# Shaping a minibinder for a PqqD family protein

A methionine, with its flexible, sulfur-bearing side chain, sits in a helix of our target, a PqqD family protein from Gammaproteobacteria. Around it lies a largely nonpolar site with glutamates at its edges, and facing it is a three-helix minibinder of 64 residues. Every structure and every change in binding discussed here is computed, not measured in a laboratory.

The target: MEHAHYFKRNAVYKAEGESISVVNVHENNTLTPLDPWMAMVVSLADGQHTIAQLIQHITALYPEGAPDNLVETIESVITRLIESEVIELTVRPSLLPYYLRMPMDEQDPKQATEMMIKDGFIQSELKQ

The starting binder: SKSLLEKLIEISISILRPPLRNIKSEEEQIKIIEKFFYWNFNYNFSEEEKKKIIEKIEEYLKKQ

Modelled complex:
Amino acid sequence: MEHAHYFKRNAVYKAEGESISVVNVHENNTLTPLDPWMAMVVSLADGQHTIAQLIQHITALYPEGAPDNLVETIESVITRLIESEVIELTVRPSLLPYYLRMPMDEQDPKQATEMMIKDGFIQSELKQ
Amino acid sequence: SKSLLEKLIEISISILRPPLRNIKSEEEQIKIIEKFFYWNFNYNFSEEEKKKIIEKIEEYLKKQ
Repeated sequence: MEHAHYFKRNAVYKAEGESISVVNVHENNTLTPLDPWMAMVVSLADGQHTIAQLIQHITALYPEGAPDNLVETIESVITRLIESEVIELTVRPSLLPYYLRMPMDEQDPKQATEMMIKDGFIQSELKQ
Repeated sequence: SKSLLEKLIEISISILRPPLRNIKSEEEQIKIIEKFFYWNFNYNFSEEEKKKIIEKIEEYLKKQ
């Protein structure tokens, strides 16, 4: 895995209490809960940071020393999130669209839907 | 109703709960939240906001 690559969200996410879930906007906003490691990576996937910066950031969360397998754990989490299309790797930084910048509950629903349609993230009912 | 800042603080604490449980110092707990918030929002907390964050951290950690 190339640590100089950037990682970005490709899915809408929602935060409720102690959990983060991926929202499937194509299936009536059904929720898929994420384990704590996946939730942490998804919450940091703003498209403006590299995997190397992510590893450094998470390492700093352990002032008395990070686990020996930290890098392998982060790479495994990223691989699983890529396989599920929740995250994408890019060679260059990218700006997230409005509906991917913040948790779904912090968005204006009309603005989010309008931007998703404009970007082709979801299909307009009127185009059918 | 909660402000956007307050909601984002709660979300950040929820996501960072595993490392926060292993840190006993309030000063280090605040640093973790500050780094996470700066990463995502380029925002730096005032001293008054830090006091509120300490209270929120205690509330969330006591639920377990």

That methionine is target M40, and I15 of the binder's first helix rests against it. From the second helix, binder W39 lies among target F7, L44, H49, Q53, L54 and H57. Each mutant is made from the running best, and a replacement is kept only if it improves the prediction.

## Along the target's M40 helix

Binder P18 only grazes target P36. Does the P18->I mutant show enhanced affinity over the starting design? No, its predicted affinity is comparable. Isoleucine sits more fully against P36, but the added contact seems to be worth little, and proline stays.

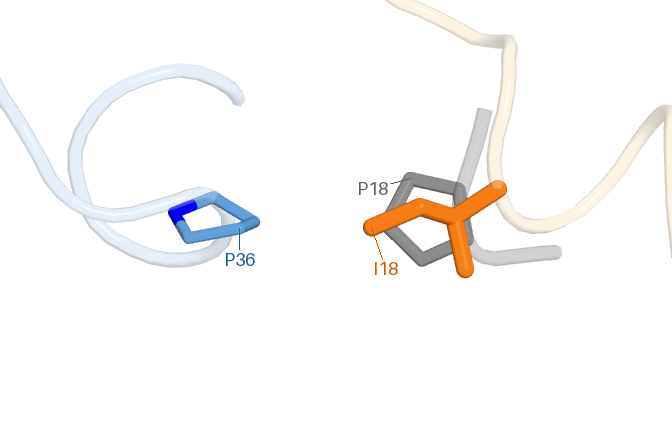
P18->I beside target P36, with the old side chain in gray, the new one in orange and target residues in blue. Only one of the repeated predictions is pictured each time, with dashes for its possible hydrogen bonds; the text follows the consensus of the predictions, so the two can differ.

Binder N40 forms a hydrogen bond to the backbone of target S43. Is N40->K likely to harm binding? Yes, it is predicted to be harmful. The mutant cannot be placed reliably, so its contacts are unknown. Lysine is probably too long to reproduce the bond made by a short amide.

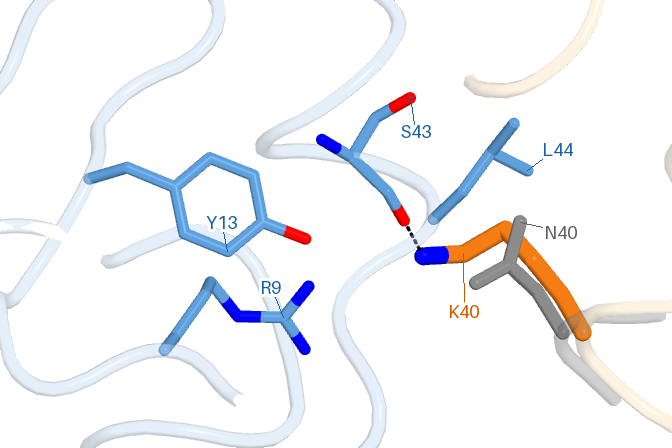
N40->K with target R9, Y13, S43 and L44.

Binder I15 nestles among target I20, M40 and S43. Does I15->K favour binding or disfavour it? The prediction is that it disfavours it, and no convincing binding position emerges. A charge in this mostly greasy spot would presumably shed water without gaining a partner in return.

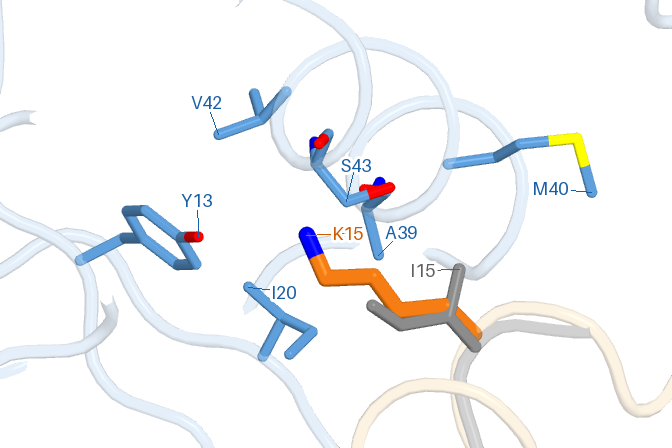
I15->K laid onto the earlier design's pose, with target I20, M40 and S43 among the residues drawn.

Binder F36 lies against target S43 and L44. True or false: the F36->L mutant would outperform the running best? False, it is predicted to underperform, and its placement is uncertain. Leucine is also hydrophobic, which suggests that the size or flat shape of the ring matters too.

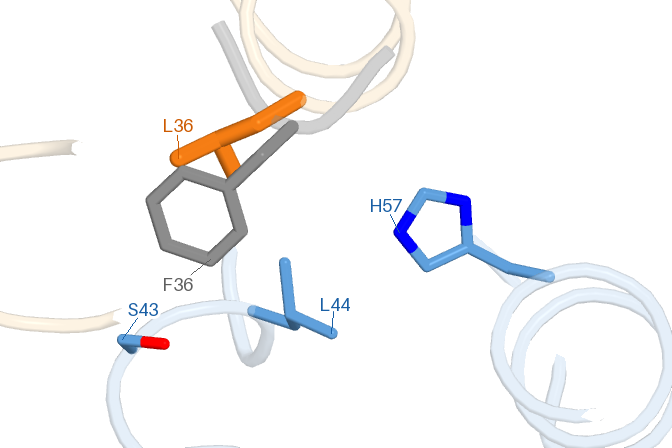
F36->L with target S43, L44 and H57.

Binder L16 just brushes target M40 and L61. Does L16->M make the binder less effective? No, it is predicted to bind far more effectively, and this becomes the running best. Binder M16 settles against target M40, perhaps because an unbranched chain can bend where leucine cannot. Binder P18 also reaches M40, and binder E28 meets target P63, while the salt bridge from binder R17 to target E18 is lost.

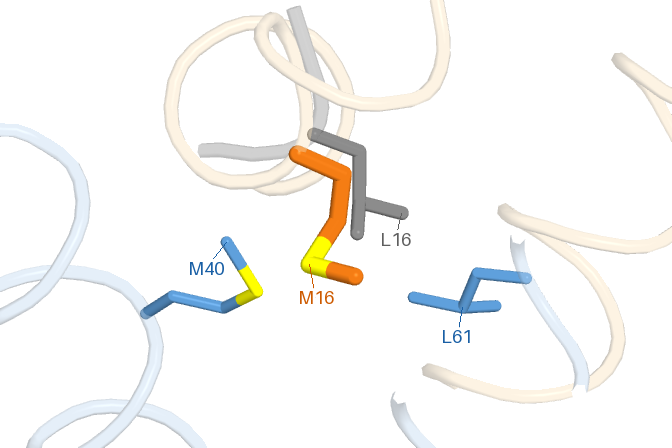
L16->M with target M40 and L61.

With M16 in place, return to binder N40 and its bond to the target S43 backbone. Does N40->K enhance affinity now? No, predicted affinity is greatly diminished, again with no trustworthy arrangement of the complex. Better packing elsewhere apparently cannot make up for this replacement.

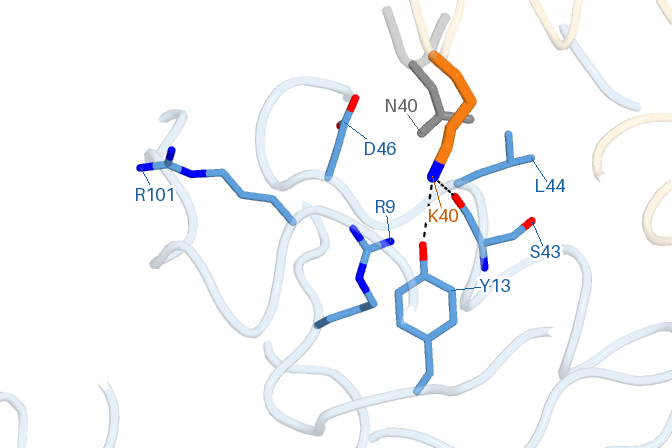
N40->K with target R9, Y13, S43, L44, D46 and R101.

## The P63 loop and the acidic edges

Binder I23, in the loop after the first helix, leans on target P63. Should we expect I23->N to be harmful? Yes, the predicted harm is large. The binder's position becomes doubtful, so we can only infer that a polar amide is a poor partner for proline's nonpolar ring.

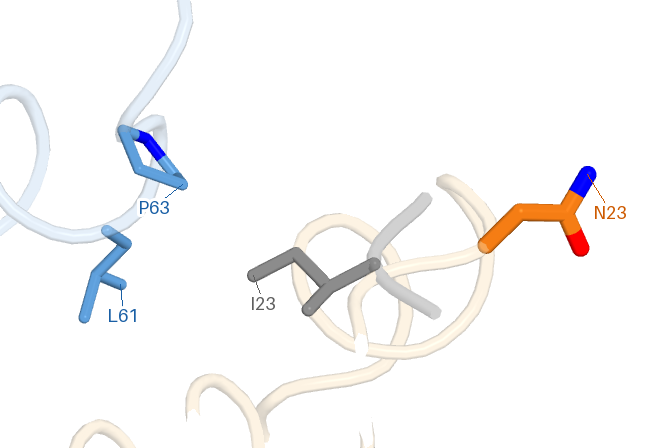
I23->N laid onto the earlier design's pose, beside target L61 and P63.

In the running best, binder L8 makes only glancing contact with target M102 and E106. Does L8->R work for binding or against it? For it, by the prediction, and R8 joins M16 in the running best. Arginine lies along E106 and forms a salt bridge with it, so complementary charge is the likely reason. Binder S14 gains contact with target E18, while binder K7 leaves E106 and binder P18 leaves target M40.

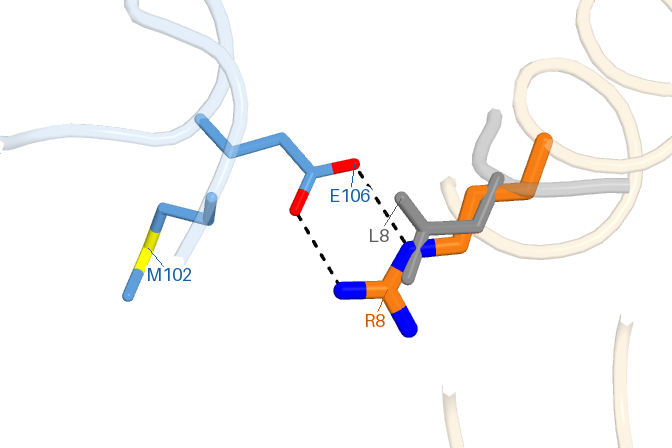
L8->R with target M102 and E106.

Binder I32 rests on target L61. True or false: I32->E would beat the running best? False, its computed binding falls far short. Glutamate still touches L61, but binder P19 parts from target Y62 and binder E28 from target P63. A carboxylate beside leucine is probably costly, even though the contact survives.

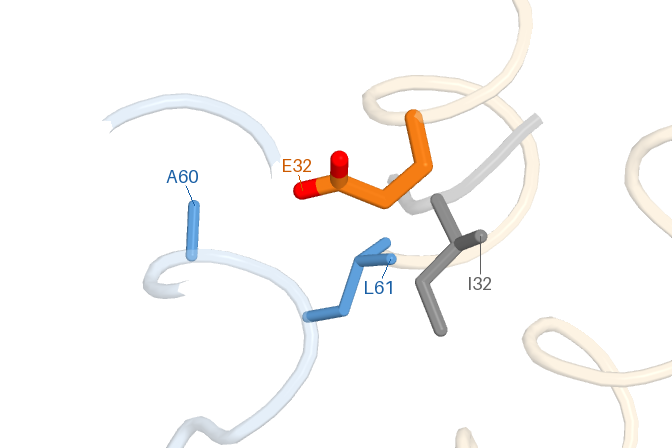
I32->E with target A60 and L61.

Binder Y60, in the third helix, scarcely reaches target E18. Does Y60->N render the binder less effective? Yes, far less effective in the prediction. Asparagine holds no consistent contact with the target, and binder S14 loses its hydrogen bond to the E18 backbone. The tyrosine may act indirectly, bracing the first helix.

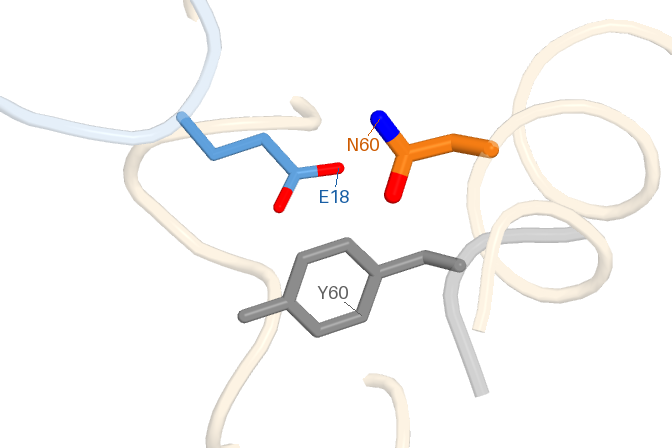
Y60->N near target E18.

Binder E28 sits against target P63. Does the E28->S mutant show higher affinity than the running best? Yes, predicted affinity rises, and S28 is carried forward with R8 and M16. Serine only skims P63, so no added contact explains the gain. Removing a negative charge from beside a nonpolar ring may be what helps.

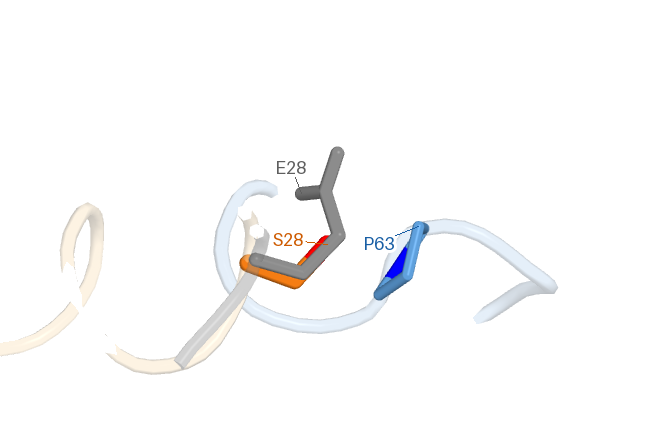
E28->S beside target P63.

Binder I23 still leans on target P63. Is I23->N likely to hurt in this new background? Yes, it is again predicted to weaken binding, though less severely. Asparagine forms a hydrogen bond to the backbone of target L61, but binder R17 loses target P36 and binder P19 loses target M40. The new bond seems not to repay the lost packing.

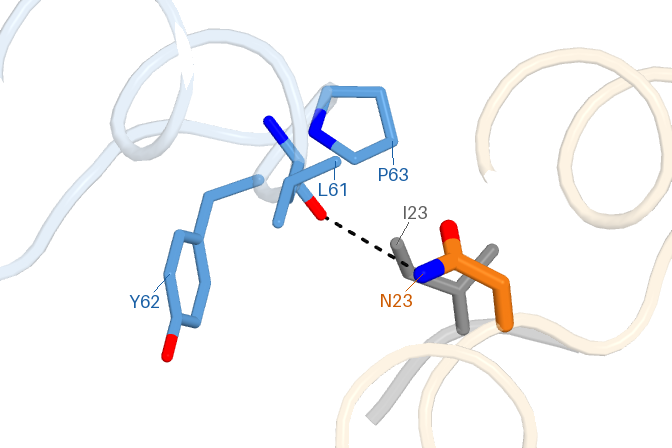
I23->N with target L61, Y62 and P63.

Suppose the same isoleucine on target P63 becomes small but stays nonpolar. Does I23->A favour binding or disfavour it? It strongly disfavours it, as modelled. Alanine keeps no lasting hold on the target. Binder N22 and K24 pick up target Y62 and E64, respectively, while binder R17 leaves target P36. Together with the asparagine mutants, this suggests that the position needs nonpolar bulk.

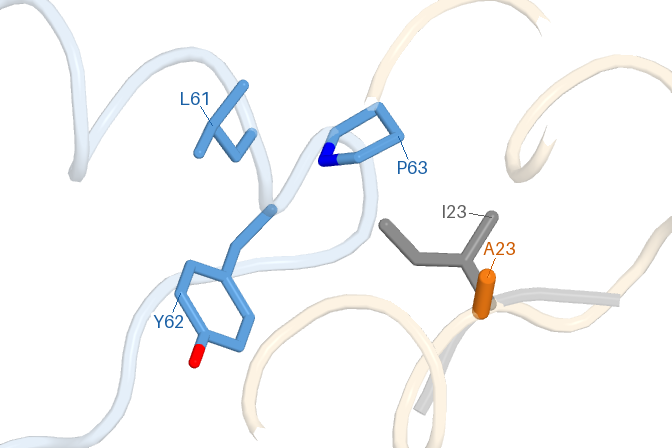
I23->A with target L61, Y62 and P63.

## Across the binder's three helices

Binder K35 lies along target L61. True or false: K35->L would outperform the running best? False, the two are predicted to tie, and lysine stays. Leucine touches target H57 as well as L61, binder P18 gains target M40, and binder I23 gains L61. However, binder I15 loses M40, and binder F36 loses target S43 and L44. The gains and losses may simply cancel.

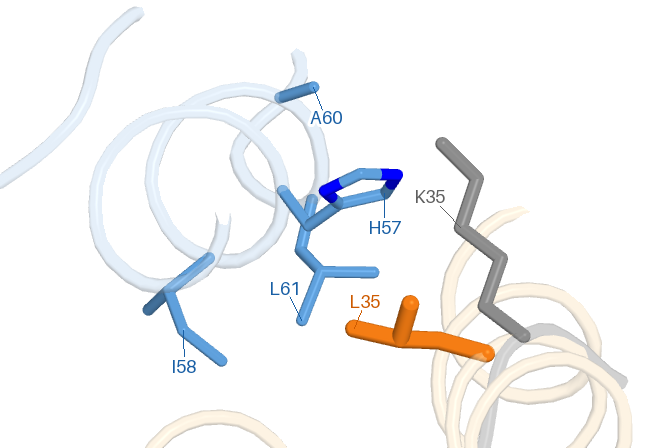
K35->L with target H57, I58, A60 and L61.

Consider binder Y60 again, with its faint touch on target E18. Does Y60->M leave the binder less effective? Yes, modelled binding is weaker. Methionine also grazes E18, and binder R17 regains its salt bridge there while losing target P36. As with asparagine, binder S14 loses its bond to the E18 backbone, which supports the idea that tyrosine holds this region in position.

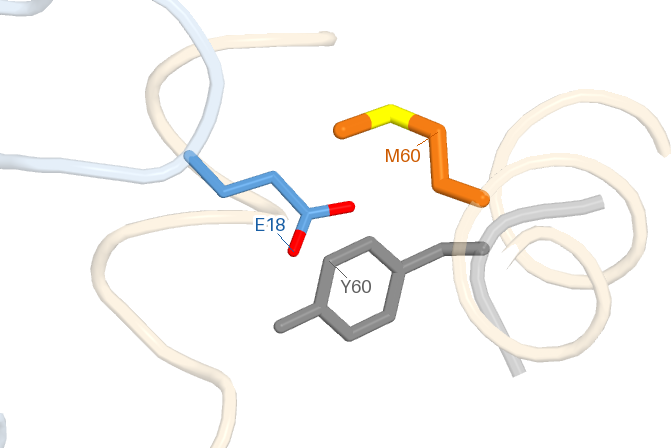
Y60->M near target E18.

Nearby, binder K63 also has only marginal contact with target E18. Does K63->M enhance affinity? No, computed affinity is comparable, and the running best stands. Methionine finds no steady partner on the target, and the lysine was probably contributing little.

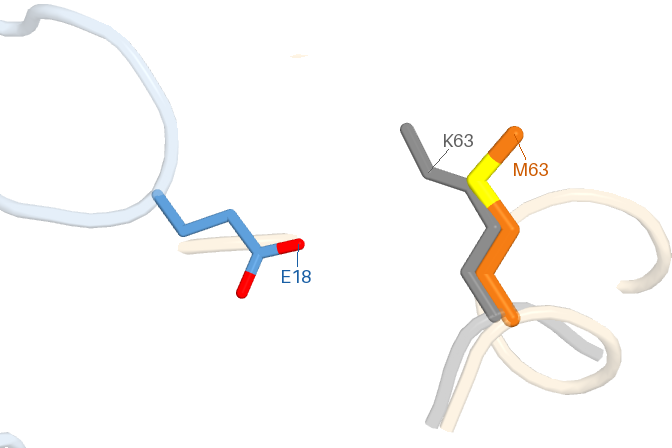
K63->M near target E18.

Binder P18 now fits against both P36 and W37 of the target. Is P18->F likely to be harmful? Yes, binding is expected to suffer. Phenylalanine keeps only P36, binder R17 loses that residue, and binder P19 loses target M40 and Y62. Since isoleucine is tolerated in the starting design, the trouble may be a large ring displacing its neighbours.

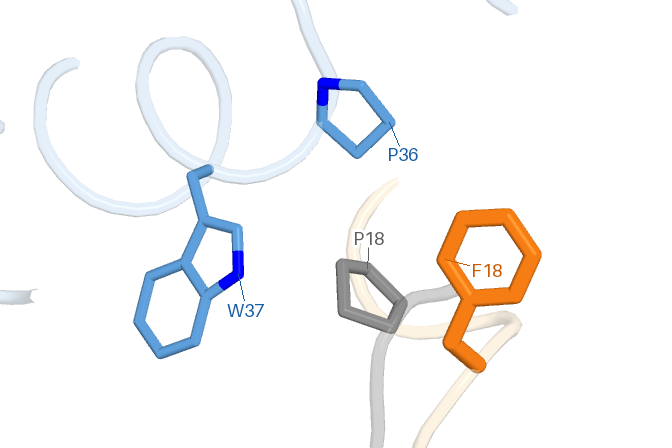
P18->F with target P36 and W37.

Binder F36 still covers target S43 and L44. Does F36->E help binding or hinder it? It is predicted to hinder it greatly, leaving no dependable picture of the complex. Like leucine, glutamate lacks the ring, and it probably adds the cost of a charge against L44.

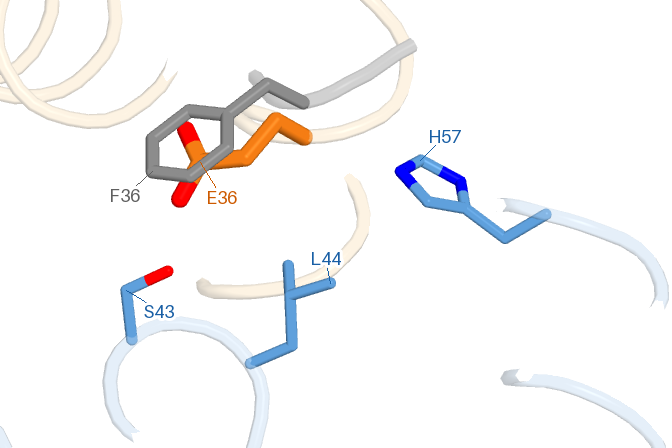
F36->E with target S43, L44 and H57.

## The whole interface

The best design overall carries L8->R, L16->M and E28->S. It is predicted to bind far better than the start, and its interface is modelled with confidence.

Its sequence: SKSLLEKRIEISISIMRPPLRNIKSEESQIKIIEKFFYWNFNYNFSEEEKKKIIEKIEEYLKKQ

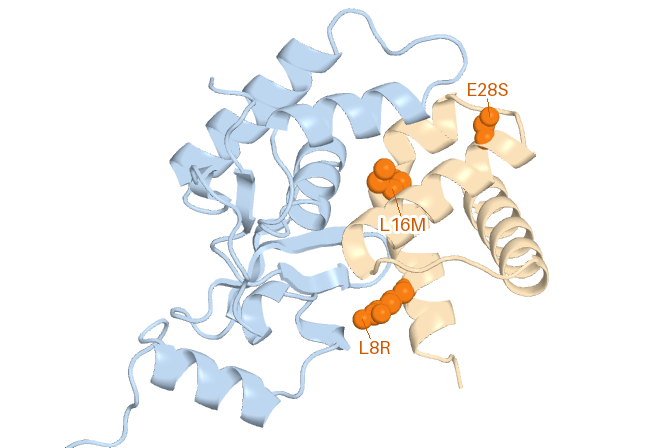
The final complex, with the target in pale blue, the binder in pale orange and the side chains that differ from the start as orange spheres.

So what does this target want from a binder? The predictions favour nonpolar cover around target M40, from isoleucine at binder position 15 and a flexible methionine at 16, beside compact P18 and P19. They favour an aromatic ring at binder position 36 over target S43 and L44, and isoleucines at 32 and 23 against target L61 and P63. Binder W39 makes broad contact and forms hydrogen bonds to target H49 and the L44 backbone, although no mutant tests it.

Around that core, the predictions favour a binder with arginine at 8 to pair with target E106, a short amide at 40 for the target S43 backbone, and a small, neutral serine at 28. They also favour keeping binder Y60, which appears to support the bond from binder S14 to target E18. On the binder, they argue against lysine at 15 or 40, glutamate at 32 or 36, a small or polar residue at 23, a bulky ring at 18, and giving up the aromatic ring at 36 or 60.